# Reading a nanobody interface on UPF0102 protein A3E39_00830

The surface this nanobody covers is one face of a helix, along with neighboring strands and loops, and it mixes acidic side chains with a few hydrophobic ones. It belongs to UPF0102 protein A3E39_00830, from the bacterial candidate phyla. All structures and outcomes here are model predictions, and none comes from an experiment.

Target sequence: MTQERRDLGARGEDLAADFFVKRGFRVIAKNWRCRAGEIDLVVLKGVDLRVIEVKTRKSLGAGYPEEAVTNRKLDHMEAVIVDFLEHHPGLPEDVHFDVLAIVIAPTGVPSFRYIPDIE

Starting nanobody (VHH): QVQLVESGGGLVQAGGSLRLSCAASGSIFRIIRMGWYRQAPGKQREVVATSLGSRNKKYADSVKGRFTISRDNDKNTVDLQMNNLKPEDTADYYCRASVYRVGEGPEPYWGQGTQVTVSS

Computed backbone of the complex, before any changes:
């Protein structure tokens, strides 16, 4: 994994956090890891708890990154959120899984496509 | 290997009740999502009820208030209590689990199914 990919991913996750804060969510976790894998972002607004897969790409004329999440990836996200909830009692029982796709233009300007409830 | 075995299906009159049970066995580290699906003749398989971990339970609209899902994580079982059964609940019922195996990532497993018939 190159430094450039790590930097792009980190930039994307910061942009995603800001995206949800502007929509009234509080960020509960970023880059949560356990033996089962990793989830990018967990956000909460009232009882609306969401797990966000963040996909980021620089604009090379390709448009938005692949928005689909494989069944295998979804299984991993579910395993991680179950572990997360065991460590955070009192969070809502209903969990939603979403994708936020981000394209960063050569100028550095980001564009967003939000796909809620991907399961 | 992981195996799911359903039991509890049968013939019941409308308004009656049945309790389905599913037991998972084998090389299991953790069961993530566990639940019940059904398939009526000529229709696609549909979700009936699922439980993610021990806390997040979801039900199809057609069964809310009538069906109750419950899990026993110590026994690796999931049950479906079906009350006030209707002829439209007639279907093959399948247990599904997303299972973390020892030494491998999570994978879906299906049971063989159990038939529920609700007569008028």
């Amino acid at each position: 994994m190159t430094q450039e990919r790590r930097d792009l991913g980190a930039r994307g996750e910061d942009l995603a956090a800001d995206f949800f804060v502007k929509r009234g969510f509080r960020v509960i976790a970023k880059n949560w890891r356990c033996r089962a894998g990793e989830i990018d972002l967990v956000v909460l607004k009232g009882v609306d708890l969401r797990v966000i897969e963040v996909k980021t790409r620089k604009s090379l004329g390709a448009g938005y990154p692949e928005e689909a999440v494989t069944n295998r990836k979804l299984d991993h996200m579910e395993a991680v959120i179950v572990d997360f909830l065991e460590h955070h009692p009192g969070l809502p029982e209903d969990v939603h899984f979403d994708v936020l796709a981000i394209v960063i233009a050569p100028t550095g300007v980001p564009s967003f496509r939000y796909i809620p409830d991907i399961e | 290997q992981v195996q799911l075995v359903e039991s509890g299906g049968g013939l019941v009159q409308a308004g009656g009740s049945l309790r389905l049970s599913c037991a998972a066995s084998g090389s299991i580290f953790r069961i993530i999502r566990m639940g019940w699906y059904r398939q009526a003749p000529g229709k696609q398989r549909e979700v009936v009820a699922t439980s993610l971990g021990s806390r997040n339970k979801k039900y199809a609209d057609s069964v809310k208030g009538r069906f109750t899902i419950s899990r026993d994580n110590d026994k690796n079982t999931v049950d479906l209590q079906m009350n006030n059964l209707k002829p439209e609940d007639t279907a093959d019922y399948y247990c599904r689990a997303s299972v973390y195996r020892v030494g491998e990532g999570p994978e879906p497993y299906w049971g063989q199914g159990t038939q529920v018939t609700v007569s008028s």

Residues are numbered sequentially along each chain, not by an antibody scheme. Each candidate changes the binder and is compared with the baseline, the best design up to that point.

## 1. Leu52Ile

Leu52Ile is predicted to bind worse than the starting design. In CDR2, Leu52 nestles against the target's Glu78, Val82 and Phe97, where helix meets strand. The isoleucine version has no dependable docked position. Isoleucine is just as hydrophobic but branches closer to the backbone, so shape probably matters here.

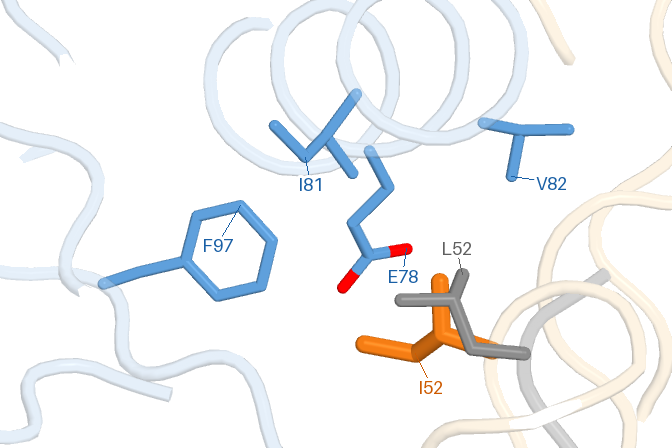
Leu52Ile beside target Glu78, Ile81, Val82 and Phe97, with the old side chain in gray, the new one in orange and target residues in blue. In every panel, a dashed line is a polar contact in that particular model; only those that persist from model to model count as bonds in the text.

## 2. Pro106Gly

Pro106Gly comes out behind in the prediction. The proline, in CDR3, rests on Asp75 and His76 of the target helix, and without it the binder's placement is uncertain. Glycine offers no side chain for packing and loosens the backbone, and either could be costly.

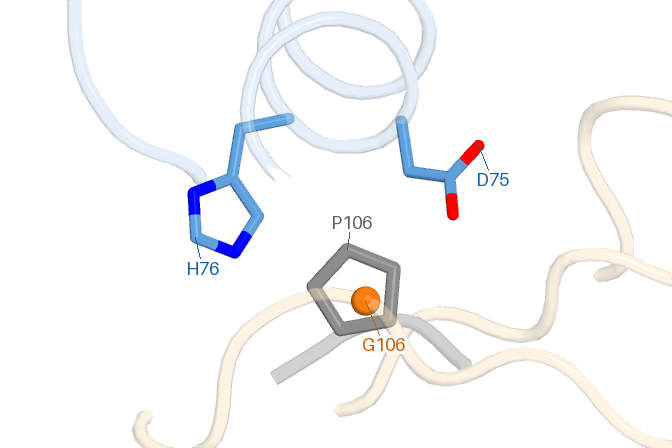
Pro106Gly with target Asp75 and His76.

## 3. Arg55Gln

Arg55Gln leaves predicted binding about the same, so the baseline stays. Arg55 in CDR2 hydrogen-bonds to the backbone of target Leu85 and Leu91, whereas glutamine lies against Glu93. Binder Asn56 also loses its bond to the target's Glu93 backbone and its packing on Asp94. These contacts appear dispensable or replaceable.

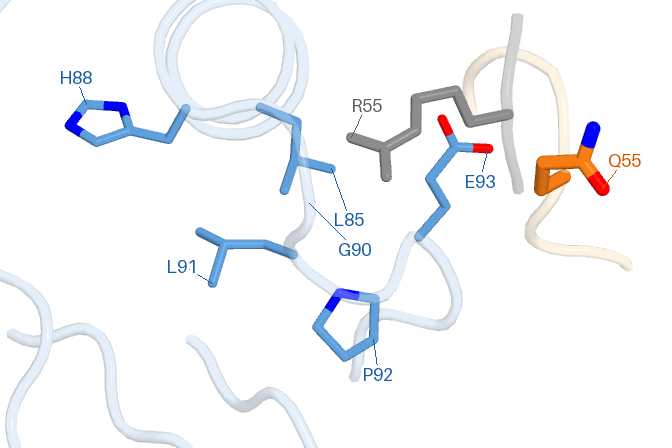
Arg55Gln near target Leu85, Leu91 and Glu93.

## 4. Ile28Asp + Asn56Gly

Ile28Asp + Asn56Gly is computed to be unfavorable. Ile28 in CDR1 has no consistent contact with the target, while Asn56 in CDR2 leans on the target's Glu93 and Asp94 and bonds to the Glu93 backbone. The candidate cannot be placed reliably. Adding negative charge near an acidic surface may hurt, but the two effects cannot be separated.

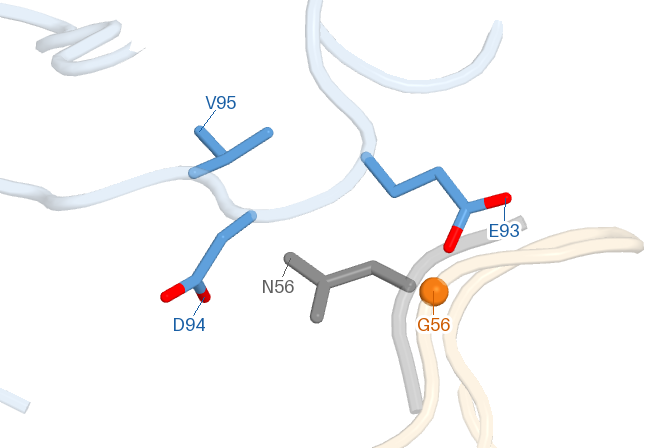
Asn56Gly overlaid on the earlier design's pose, with target Glu93, Asp94 and Val95.

## 5. Arg30Thr + Asn56Gly

Arg30Thr + Asn56Gly is predicted to weaken binding. Arg30 in CDR1 forms salt bridges with the target's Asp83 and Glu86, which neutral threonine cannot do, and the Asn56 side chain goes as well. No clear binding mode emerges. Glycine 56 has so far appeared only with other changes, so its own effect remains open.

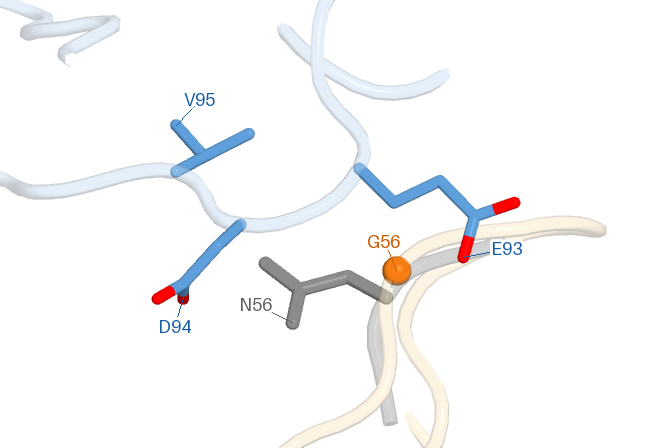
Asn56Gly beside target Glu93, Asp94 and Val95.

## 6. Ile32Leu + Arg33Ala

Ile32Leu + Arg33Ala is predicted to destabilize the complex. In CDR1, Ile32 sits against target Glu78 and Ala79, and Arg33 pairs with Glu78 and Glu119. The new arrangement is too uncertain to read. Losing the charge between those glutamates is a plausible cause, though the reshaped side chain at 32 may contribute.

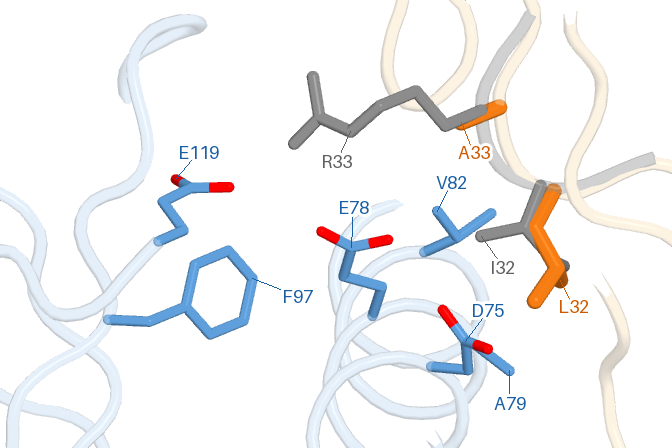
Ile32Leu + Arg33Ala overlaid on the earlier design's pose, near target Glu78, Ala79 and Glu119.

## 7. Arg30Lys + Arg33Lys

Arg30Lys + Arg33Lys is predicted to bind better and becomes the baseline. Lys30 keeps the salt bridge to target Glu86 but drops Asp83. Lys33 retains the pairing with Glu78 and Glu119 and also packs along Glu78.

In CDR3, binder Arg96 gains a salt bridge to target Asp75, and Pro106 now reaches Ala79. The slimmer lysines may let the binder settle against the helix without giving up charge, although neither can be credited alone.

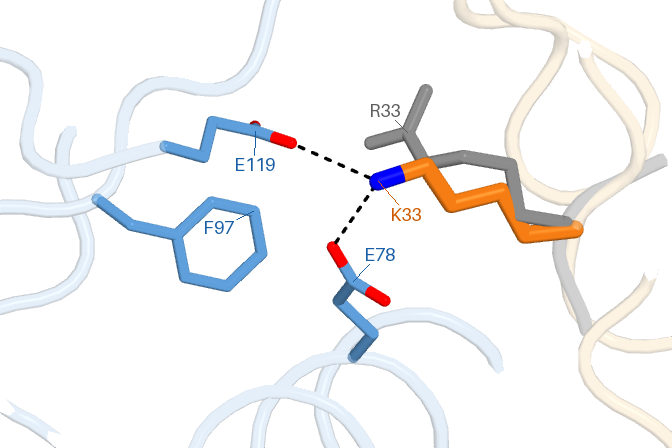
Arg33Lys with target Glu78, Phe97 and Glu119.

## 8. Lys30Ile + Asn56Arg

Lys30Ile + Asn56Arg comes out far behind in the prediction, with no trustworthy docking. Isoleucine cannot replace the salt bridge from Lys30 to target Glu86. Asn56 hydrogen-bonds to target Glu93 and Asp94, and arginine, despite its complementary charge, may be too bulky there.

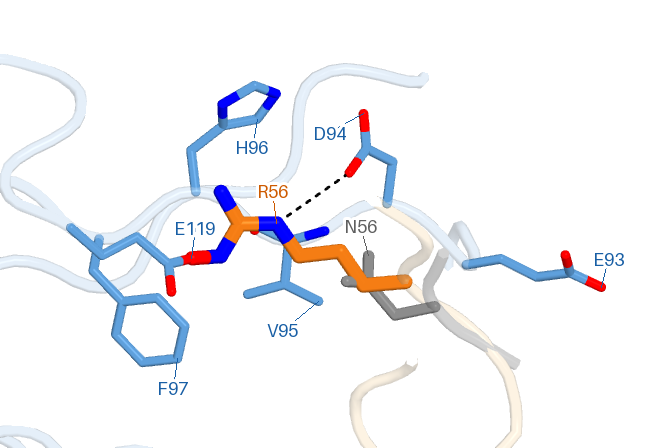
Asn56Arg near target Glu93, Asp94, Val95 and His96.

## 9. Lys30His + Ser98Lys

Lys30His + Ser98Lys is computed to be strongly unfavorable. Histidine is shorter than lysine and mostly neutral, making it a poor partner for target Glu86. Ser98 in CDR3 only grazes target Asp75, and a lysine might crowd that spot. The pose is unresolved, so both explanations are tentative.

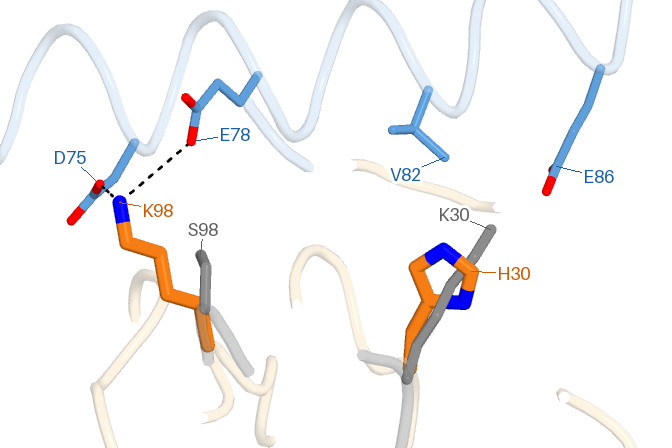
Lys30His + Ser98Lys with target Asp75, Glu78, Val82 and Glu86.

## 10. Pro106Leu

Pro106Leu is predicted to strengthen binding and is carried forward. Leucine covers the same target residues as proline: Asp75, His76 and Ala79. Binder Tyr100 gains a hydrogen bond to the backbone of target Ala36, while Lys33 loses its bridge to Glu119. Given the glycine result, a larger nonpolar side chain probably fills this part of the helix surface better.

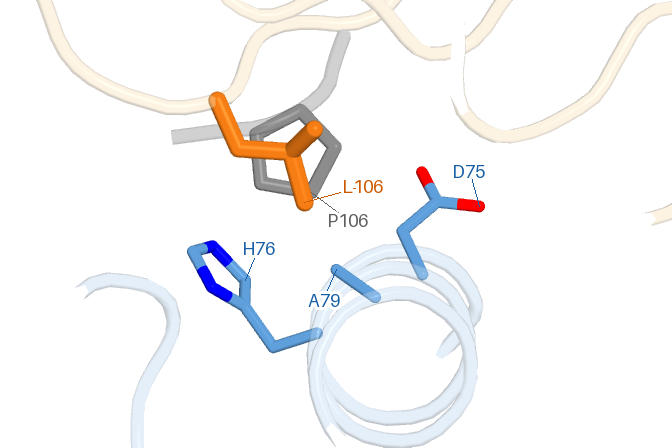
Pro106Leu against target Asp75, His76 and Ala79.

## 11. Asn56Gly + Lys58Arg

Asn56Gly + Lys58Arg comes out ahead in the prediction, and both changes join the baseline. Gly56 gives up the asparagine's hydrogen bonds and only brushes target Glu93 and Asp94. Further along CDR2, Lys58 engages target Glu119 and the Val95 backbone, whereas Arg58 pairs with Asp117.

Target Glu119 now takes a salt bridge from Lys33 and a hydrogen bond from framework Tyr37. The backbone of binder Lys57 bonds to target Asp94, and Tyr100 lets go of Ala36. Glycine 56 also features in candidates 4 and 5, so its value may depend on the residues around it.

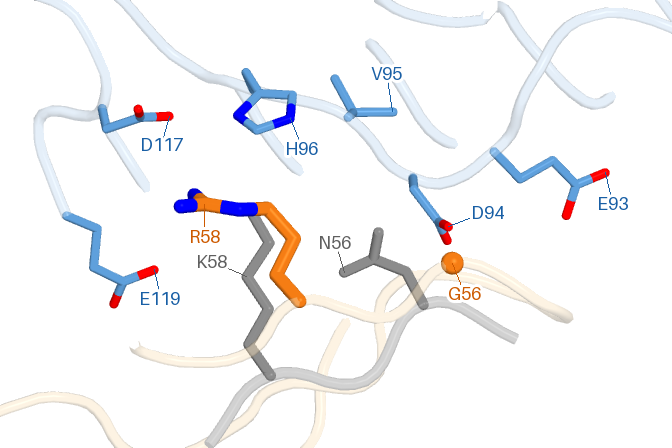
Lys58Arg + Asn56Gly near target Glu93, Asp94, Asp117 and Glu119.

## 12. Arg58Tyr + Leu106Ala

Arg58Tyr + Leu106Ala is predicted to bind much worse. Tyrosine loses the salt bridge to target Asp117 and finds no lasting replacement. Alanine still touches target Asp75 but no longer reaches His76. The hydrogen bonds from binder Tyr37 and Lys57 also disappear. Both changes remove contacts, so either could explain the drop.

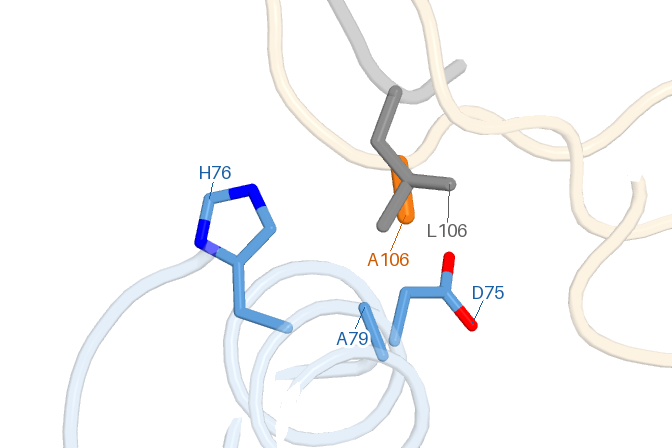
Leu106Ala with target Asp75, His76 and Ala79.

## 13. Arg96Lys

Arg96Lys alone is predicted to destabilize the complex severely. Arg96 pairs with target Asp75, but lysine makes no persistent contact despite having the same charge. Binder Lys33 and Tyr37 also release target Glu119, and Lys57 releases Asp94. Arginine's longer reach and broad guanidinium group seem to hold the binder in a position that supports these other contacts.

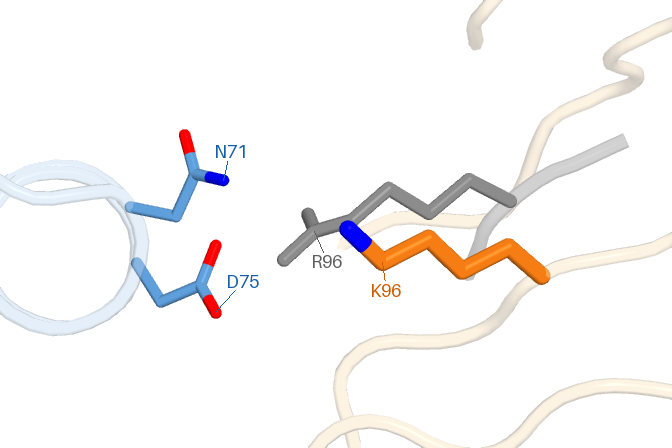
Arg96Lys beside target Asn71 and Asp75.

## 14. Phe29Tyr + Tyr100Gln

Phe29Tyr + Tyr100Gln is predicted to weaken binding. Position 29 in CDR1 has no regular target contact with either ring. Tyr100 in CDR3 skims target Arg35, Ala36 and Ala79, while glutamine skims only Ala36. The links from binder Lys57 to Asp94 and Arg58 to Asp117 are lost, and the slight local differences do not explain why.

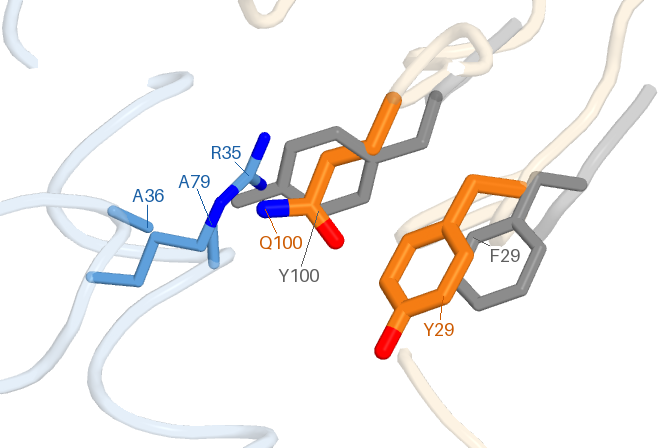
Tyr100Gln + Phe29Tyr with target Arg35, Ala36 and Ala79.

## 15. Arg96Lys + Leu106Thr

Arg96Lys + Leu106Thr falls well behind the baseline in the prediction. Lys96 again misses target Asp75, and the smaller threonine touches Asp75 but not His76. Binder Arg58 picks up a salt bridge to target Asp94, but the Tyr37 and Lys57 hydrogen bonds go, as does a bridge from binder Glu107 to target Arg72. Arg96Lys is very costly by itself, so threonine's share is unclear.

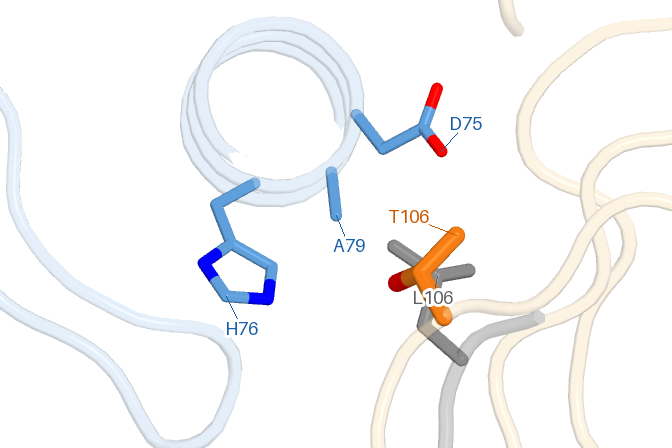
Leu106Thr against target Asp75, His76 and Ala79.

## 16. Lys33Met + Gly53Ile

Lys33Met + Gly53Ile is computed to be highly unfavorable, and no convincing complex results. Methionine resembles lysine in shape but lacks the charge that pairs with target Glu78 and Glu119. Gly53 in CDR2 lies just within reach of target Val82, where isoleucine could clash or strain the loop.

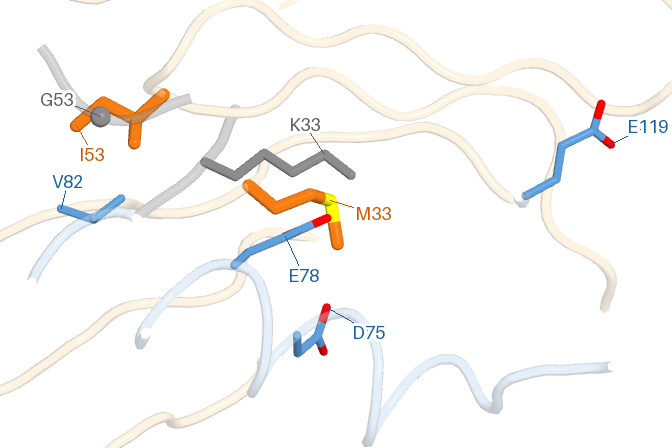
Lys33Met + Gly53Ile near target Glu78, Val82 and Glu119.

## 17. Lys33Arg + Arg58Lys

Lys33Arg + Arg58Lys, which restores two starting residues, is predicted to bind far worse. Arg33 keeps the lysine's contacts with target Glu78 and Glu119, and Lys58 pairs with both Asp117 and Glu119. Binder Arg55 and Gly56 even gain hydrogen bonds to the target backbone at Leu91 and Glu93, respectively.

However, binder Tyr37 loses target Glu119, and Glu107 loses Arg72. These exchanges do not readily account for so large a drop.

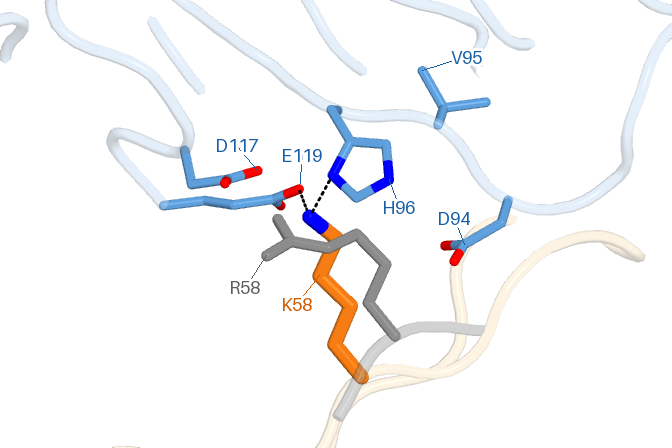
Arg58Lys near target Asp94, Asp117 and Glu119.

## 18. Lys33Arg + Gly56Asn

Lys33Arg + Gly56Asn is predicted to weaken binding sharply. Arginine replaces the lysine between target Glu78 and Glu119, and asparagine adds bulk beside Glu93 and Asp94. This candidate has no well-defined pose. Both residues are present in the starting design, so they may simply fit poorly with the changes adopted since.

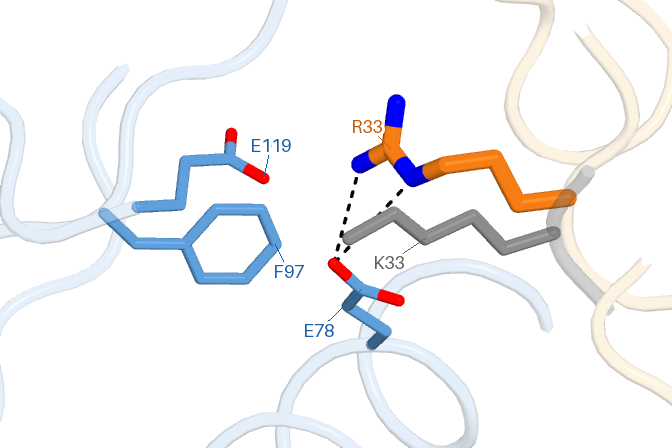
Lys33Arg with target Glu78, Phe97 and Glu119.

## The resulting design

The best design is candidate 11, which carries Arg30Lys + Arg33Lys + Asn56Gly + Lys58Arg + Pro106Leu. It is predicted to bind far better than the start, and its interface is modelled with confidence.

Final sequence: QVQLVESGGGLVQAGGSLRLSCAASGSIFKIIKMGWYRQAPGKQREVVATSLGSRGKRYADSVKGRFTISRDNDKNTVDLQMNNLKPEDTADYYCRASVYRVGEGLEPYWGQGTQVTVSS

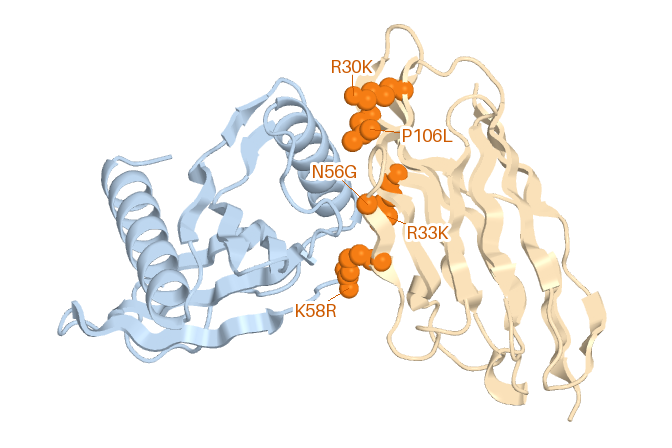
The whole final complex, with the target in pale blue, the binder in pale orange and side chains that differ from the start as orange spheres.

## What this target wants from a binder

The predictions favor well-placed positive charges. Binder Lys30 meets target Glu86, Lys33 meets Glu78 and Glu119, Arg58 meets Asp117, and Arg96 meets Asp75. The evidence for arginine at 96 is the cleanest, because the other preferences come from paired changes. Binder Glu107 supplies the opposite charge for target Arg72.

For packing, they favor Leu52 against target Glu78, Val82 and Phe97, and Leu106 against Asp75 and His76, with Ile32 also lying on the helix. Framework Tyr37 and Val47 meet target Glu119. Glycine at 56 does well alongside Arg58, with the neighboring Ser54, Arg55 and Lys57 engaging the target's Glu93 and Asp94. Position 55 tolerates glutamine, at least in the starting design.

The predictions argue against isoleucine at 52, lysine at 96 and a small side chain at 106. Every candidate that removes the positive charge at 30, 33 or 58 also comes out behind, though always with a second change present. Above all, avoid treating lysine and arginine as interchangeable on this surface.